# Side-chain substitutions in a minibinder against a cupin domain

The site studied here, on a cupin type-2 domain-containing protein from Sulfolobaceae, mixes charged, polar and nonpolar groups. A binder must repay the cost of stripping water from the polar groups while fitting closely against the rest. All structures and effects described came from computational prediction and may not reflect real binding.

Target sequence: MDYYLSNISKVEKQKVPIKGSKGAYIQWLVTKNEGAHYAVRRFTLEPNGVIPMHTHKYQETVVIVKGKCKVCVADKTYELKDGDYIFIDGGVKHAFVNYDKELEFFCIIDYPDDMSIQTIDEKCD

Starting 90-residue minibinder: QNEIEISDFITHVDIEAEGDQVTIRLKFANGAEVDITFPKEAFPTKEEGRARLKRVMERYRDVAGLQFGGPLSSADLDRIVEEARAVAKR

Co-folded model of the target and the binder:
């Protein structure tokens, strides 16, 4: 396919499948199904939503477009707000913990051979 | 490392409409759960709805690191899509 044009409102939301996630949803906008070598994803987290500590071999870049959250990455903790972005290399553990307002971020990932996700029993405090 | 044995038989299907959305919740015999929310107009035909739901399920397996049993049957996908289309018209 030469190009793909759509609207976010037409894309189904999936509950984030990472064990322990709550109030967290993902939409897959562009993927290898459209012929891309990467994926563009949209995340929406409800107030108090959580994506717990996990790791995977694929790389990701996160761009916050609405709200703010706590992000644990490697052994550090940061607050990110709208306009902030972070690149997280493959194998680096990370988590997102939302505050009391809606959070929206976009996420771009690559496609290594292994797309599996491993949960880590570690809190993002 | 190994492969955990997997069952893909659907043990529960729940399809609800709220506002302009339809939510499909599936439970599988191996304890896996899927929760997907579509706009009501997401299924213009049964065939398109089946293709769309299949892609969502495949992404779920690929990225979540979860193992499902064998593939969803065509009959299961058809049944779920027809119920979602009916619920969307309510």
């Amino acid at each position: 396919m030469d190009y793909y044009l759509s609207n976010i409102s037409k894309v189904e939301k999936q509950k984030v499948p990472i064990k322990g996630s709550k109030g967290a949803y993902i939409q897959w906008l562009v993927t290898k199904n459209e012929g891309a070598h990467y994926a563009v994803r949209r995340f929406t987290l409800e107030p108090n939503g959580v994506i717990p500590m996990h790791t995977h071999k694929y790389q990701e870049t996160v761009v916050i477009v609405k709200g703010k959250c706590k992000v644990c990455v490697a052994d550090k903790t940061y607050e990110l707000k709208d306009g902030d972005y972070i690149f997280i290399d493959g194998g680096v553990k990370h988590a997102f913990v939302n505050y009391d307002k809606e959070l929206e971020f976009f996420c771009i990932i690559d496609y290594p051979d292994d797309m599996s996700i491993q949960t880590i029993d570690e809190k993002c405090d | 490392q190994n492969e955990i044995e997997i069952s893909d038989f659907i043990t529960h299907v729940d399809i609800e409409a709220e506002g302009d959305q339809v939510t499909i919740r599936l439970k599988f015999a191996n304890g896996a759960e899927v929760d997907i929310t579509f706009p009501k107009e997401a299924f213009p035909t049964k065939e398109e709805g089946r293709a769309r739901l299949k892609r969502v399920m495949e992404r779920y397996r690929d990225v979540a690191g979860l193992q499902f049993g064998g593939p969803l049957s065509s009959a299961d996908l058809d049944r779920i899509v027809e119920e979602a289309r009916a619920v969307a018209k309510r």

Each mutant was made from, and compared with, the best design so far, termed the working design. Mutated residues always belong to the binder. The starting design could not be placed reliably on the target, so its contacts were unknown.

## 1. Positions 36 and 59

The first mutant carried glutamate in place of both Ile36, in the third strand, and Arg59, in the first helix. Predicted binding got worse. No reliable complex emerged to explain why.

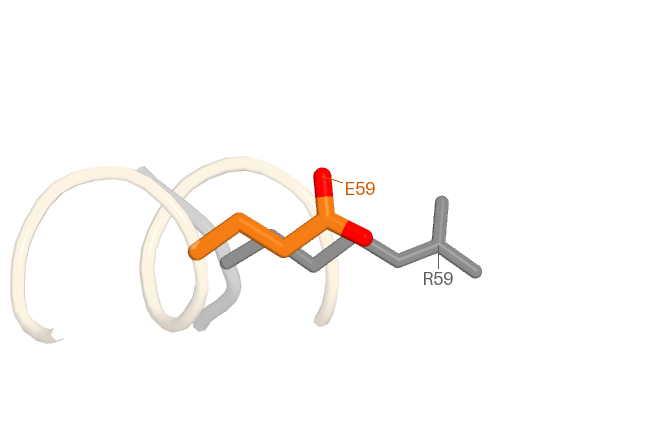
Glutamate in place of Arg59, with the old binder laid onto the new pose and no target residue near enough to draw; close-ups show old side chains gray, new ones orange and target residues blue. The close-ups each come from a single predicted structure, whose polar contacts are dashed; the text goes by what most predictions agree on, which may be fewer bonds.

## 2. Positions 52 and 66

With alanine in place of helical Arg52 and isoleucine in place of Leu66, in a loop, predicted recognition was poorer than in the working design. The binder's placement remained uncertain.

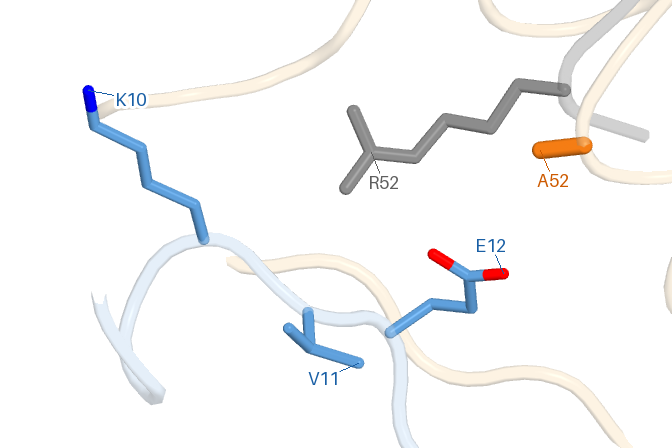
Alanine in place of Arg52, with target Lys10, Val11 and Glu12.

## 3. Position 39

Aspartate in place of Pro39 exchanged a rigid ring in the third strand for a negative charge. It produced looser predicted binding, again without interpretable contacts.

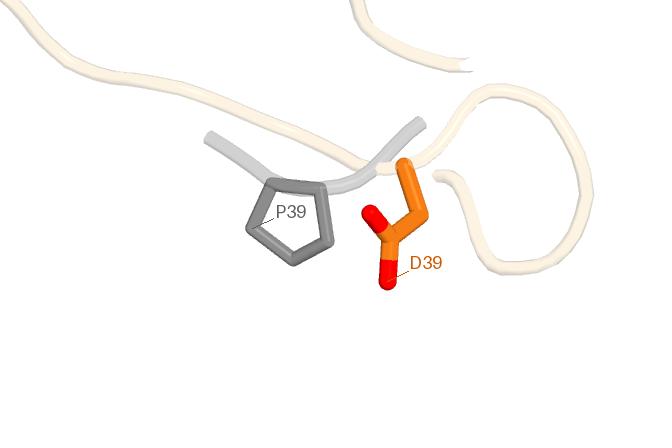
Aspartate in place of Pro39, with the old binder laid onto the new pose and no target residue near enough to draw.

## 4. Positions 38 and 60

This mutant had methionine in place of Phe38, in the strand, and phenylalanine in place of Tyr60, in the helix. It was predicted to perform worse than the working design. Without a dependable structure, neither the lost ring nor the lost hydroxyl could be blamed.

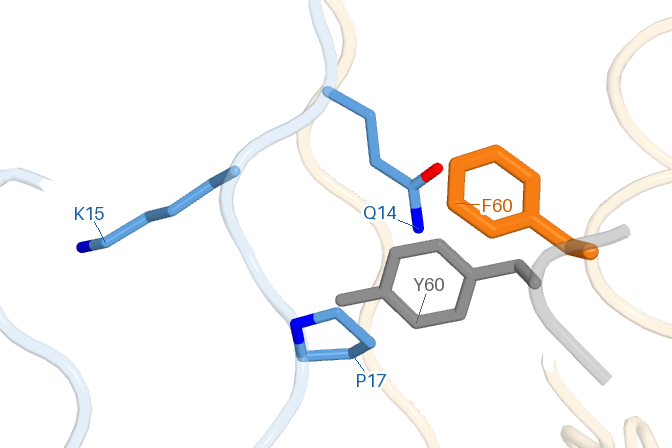
Phenylalanine in place of Tyr60, with target Gln14, Lys15 and Pro17.

## 5. Position 66

Arginine in place of Leu66 put a positive charge in the loop. Computed affinity declined, and the binding arrangement stayed unresolved.

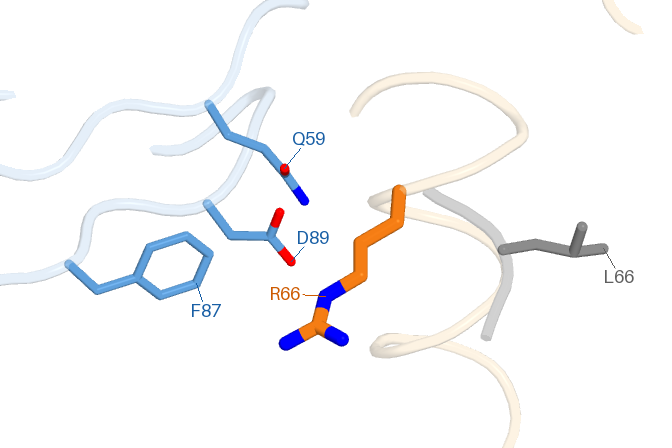
Arginine in place of Leu66, with the old binder laid onto the new pose, near target Gln59, Phe87 and Asp89.

## 6. Positions 37 and 55

With aspartate in place of Thr37, in the strand, and leucine in place of helical Arg55, predicted binding stayed about where it was. Contacts could now be discerned, however. Asp37 formed a main-chain hydrogen bond with target Lys13, and Leu55 grazed target Asn33. The starting design was retained.

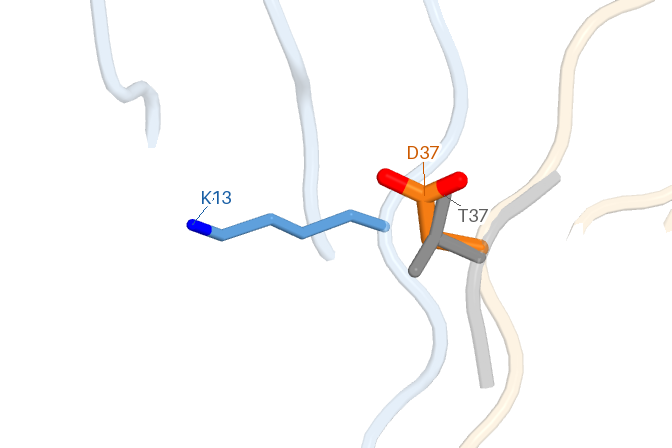
Aspartate in place of Thr37, with target Lys13.

## 7. Positions 37 and 63

The next mutant had isoleucine in place of Thr37 and methionine in place of helical Val63. Predicted recognition improved, and it became the working design. Ile37 made the main-chain bond to target Lys13 and also lay against target Tyr25, while Met63 reached target Trp28. Covering aromatic rings with nonpolar side chains probably helped, although the two contributions were not separated.

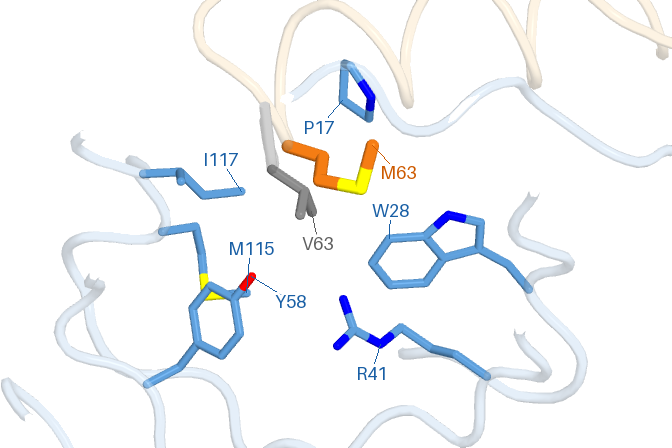
Methionine in place of Val63, with target residues including Pro17, Trp28, Met115 and Ile117.

## 8. Positions 35 and 38

Threonine in place of Asp35 accompanied valine in place of Phe38, both in the strand. Asp35 had rested against target Lys15 and bonded to it through the main chain, and Phe38 had touched target Glu12. The pair produced looser predicted binding. Those contacts all persisted, leaving the decline unexplained, though valine may have filled the space less well than phenylalanine.

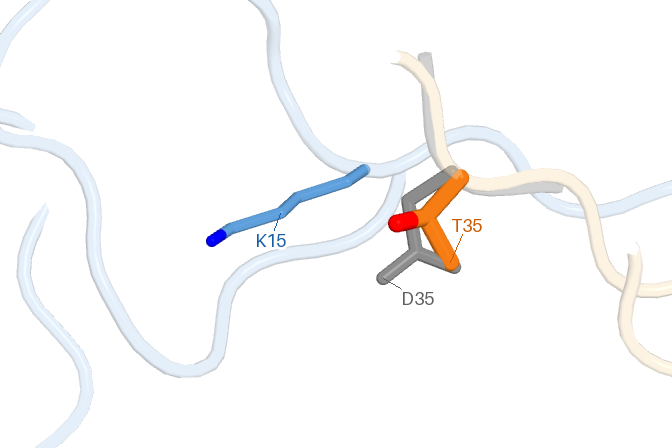
Threonine in place of Asp35, with target Lys15.

## 9. Positions 52 and 64

This mutant carried tyrosine in place of Arg52 and phenylalanine in place of Ala64, both helical. Arg52 had formed a salt bridge with target Glu12 and a hydrogen bond to the backbone of target Lys10, while Ala64 had touched target Pro17. The mutant was predicted to perform far worse, and could no longer be placed reliably. Loss of the charge pair, crowding at position 64, or both may have been responsible.

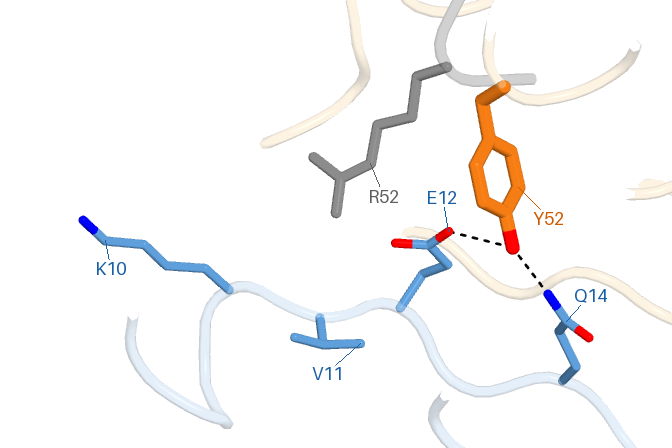
Tyrosine in place of Arg52, with target Lys10, Val11, Glu12 and Gln14.

## 10. Positions 59 and 66

Leucine in place of Arg59 was combined with proline in place of Leu66. Arg59 had engaged the target through a salt bridge to Glu12, a hydrogen bond to Gln14 and packing against Trp28, whereas Leu66 had no persistent contact. Computed affinity improved greatly, and both mutations entered the working design.

Leu59 kept only the Trp28 contact, and Pro66 made no lasting one. Elsewhere, the backbone of binder Val56 gained a hydrogen bond to target Gln14, binder Met63 reached target Ile26, and binder Phe68 met target Pro17. Leucine may have let the helix settle closer, or proline may have shaped the loop. Either way, the pair more than offset the loss of a salt bridge.

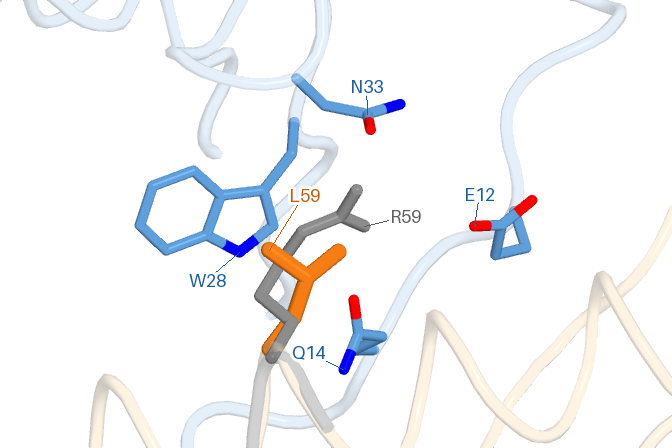
Leucine in place of Arg59, with target Glu12, Gln14, Trp28 and Asn33.

## 11. Position 37

Asparagine in place of Ile37 altered a residue that had bonded to target Lys13 and packed against target Tyr25. Predicted binding got worse. The main-chain bond survived but the Tyr25 contact vanished, and a new salt bridge between binder Arg55 and target Glu34 did not compensate. As aspartate had also missed Tyr25, isoleucine's value probably lay in covering that ring.

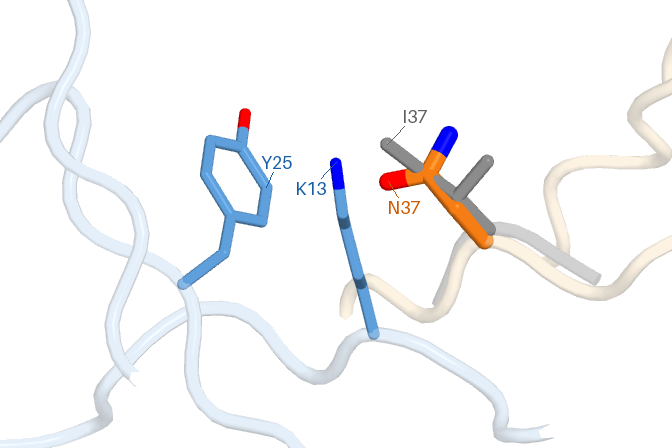
Asparagine in place of Ile37, with target Lys13 and Tyr25.

## 12. Position 35

Glutamate in place of Asp35 lengthened a side chain that had touched only target Lys15. Predicted recognition improved over the working design, and the mutation was kept. Glu35 preserved the Lys15 contacts and added both packing and a hydrogen bond with target Tyr25. The extra methylene apparently supplied the necessary reach without altering the charge.

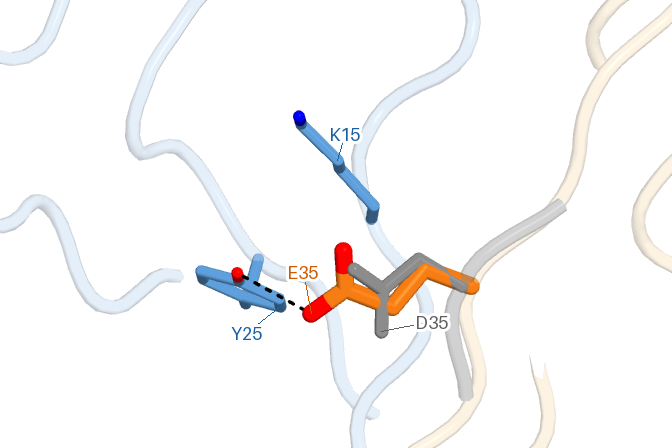
Glutamate in place of Asp35, with target Lys15 and Tyr25.

## 13. Positions 36 and 63

Tyrosine was put in place of both Ile36, which had touched target Glu12, and Met63, which had nestled among target Pro17, Ile26 and Trp28. The pair produced far looser predicted binding, and no reliable complex remained. Rigid rings may have fitted poorly at either position.

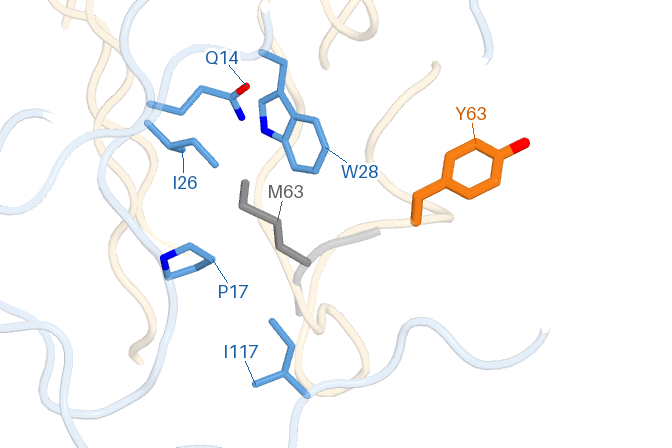
Tyrosine in place of Met63, with the mutant laid onto the earlier pose, near target Gln14, Pro17, Ile26, Trp28 and Ile117.

## 14. Positions 55 and 59

This mutant had asparagine in place of Arg55 and methionine in place of Leu59. Arg55 had hydrogen-bonded to target Thr31 and lain against target Asn33, while Leu59 had covered target Trp28. It was predicted to perform far worse than the working design. Met59 still met Trp28, but Asn55 only brushed Asn33, and binder Phe68 left target Pro17. Shorter reach at position 55 or altered helix packing could each have contributed.

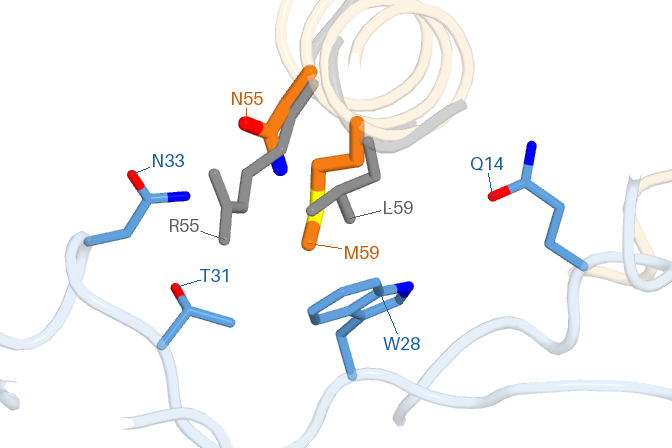
Methionine in place of Leu59 and asparagine in place of Arg55, with target Gln14, Trp28, Thr31 and Asn33.

## 15. Positions 62 and 63

Glutamate in place of helical Asp62, which had scarcely reached target Met115, accompanied tryptophan in place of Met63, the partner of target Pro17, Ile26 and Trp28. Computed affinity declined sharply. Yet Glu62 formed a salt bridge with target Lys32, and Trp63 kept methionine's partners while touching target Ile117 and hydrogen-bonding to target Tyr58. These contacts did not explain the result, although strain from a bulky ring would also fit the tyrosine mutant.

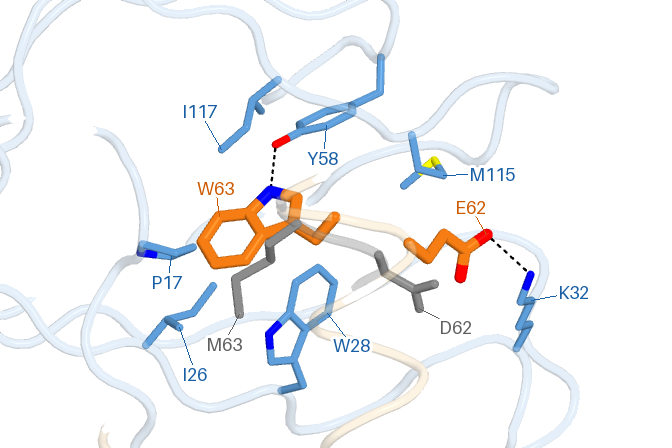
Tryptophan in place of Met63 and glutamate in place of Asp62, with target residues including Pro17, Ile26, Trp28, Lys32 and Tyr58.

## 16. Positions 35 and 64

Isoleucine in place of Glu35, which had engaged target Lys15 and Tyr25, was paired with glycine in place of Ala64, which had touched target Pro17. Predicted binding got much worse. Ile35 kept Lys15 but lost Tyr25, and Gly64 merely skimmed target Met115 and Ser116. Binder Val56 lost its bond to target Gln14, and binder Met63 left target Pro17 and Ile26. Glycine may have loosened the helix, compounding the loss along the strand.

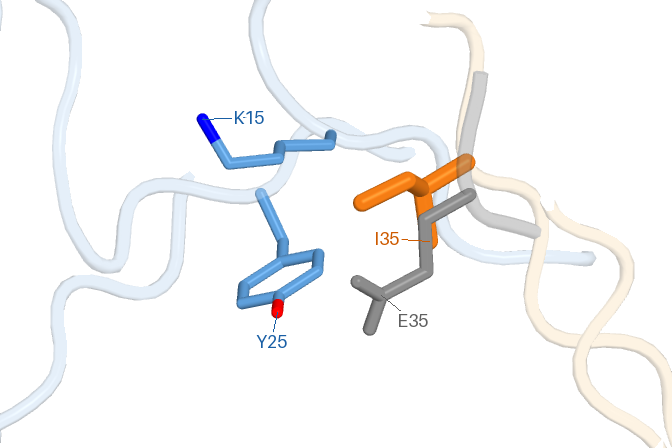
Isoleucine in place of Glu35, with target Lys15 and Tyr25.

## What the predictions favored

The best design was mutant 12, which carried Glu35, Ile37, Leu59, Met63 and Pro66. Its interface was modelled with confidence, and its predicted binding far exceeded that of the starting design.

Final sequence: QNEIEISDFITHVDIEAEGDQVTIRLKFANGAEVEIIFPKEAFPTKEEGRARLKRVMELYRDMAGPQFGGPLSSADLDRIVEEARAVAKR

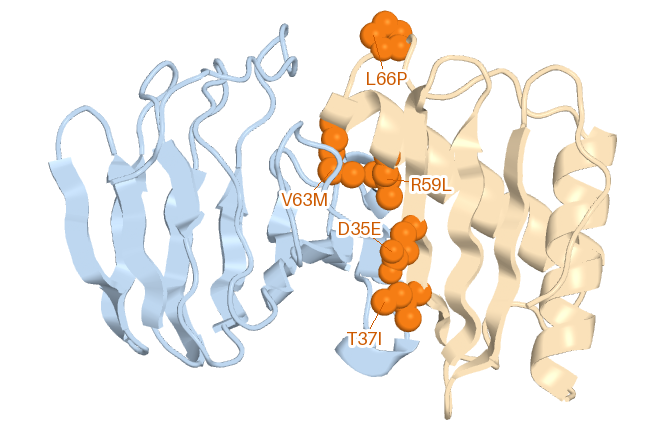
The final complex, with the target pale blue, the binder pale orange and side chains that differ from the start as orange spheres.

The predictions favored a binder strand paired through its backbone with target Lys13 and Lys15. Single mutations supported two side chains there, both reaching target Tyr25: a long hydrogen-bonding glutamate at position 35 and a nonpolar isoleucine at 37. Binder Ile36 and Phe38 lay against target Glu12, and binder Pro39 against target Lys10.

Evidence for the helix came from paired mutations and was less specific. It favored aliphatic Leu59 and Met63 over target Trp28, with Met63 also reaching Ile26. Small Ala64, together with binder Tyr60, Met63 and Phe68, surrounded target Pro17, and Pro66 accompanied them in the loop. Long, basic Arg52 and Arg55 served target Glu12 and Thr31, respectively, while binder Val56 and Tyr60 hydrogen-bonded to target Gln14 and the Lys15 backbone.

The changes to avoid, on these predictions, were those that gave up Tyr25 and, more tentatively, aromatic rings at position 63, phenylalanine or glycine at 64, and replacement of Arg52 or Arg55 in the established interface. Extra salt bridges alone did not ensure better predicted binding.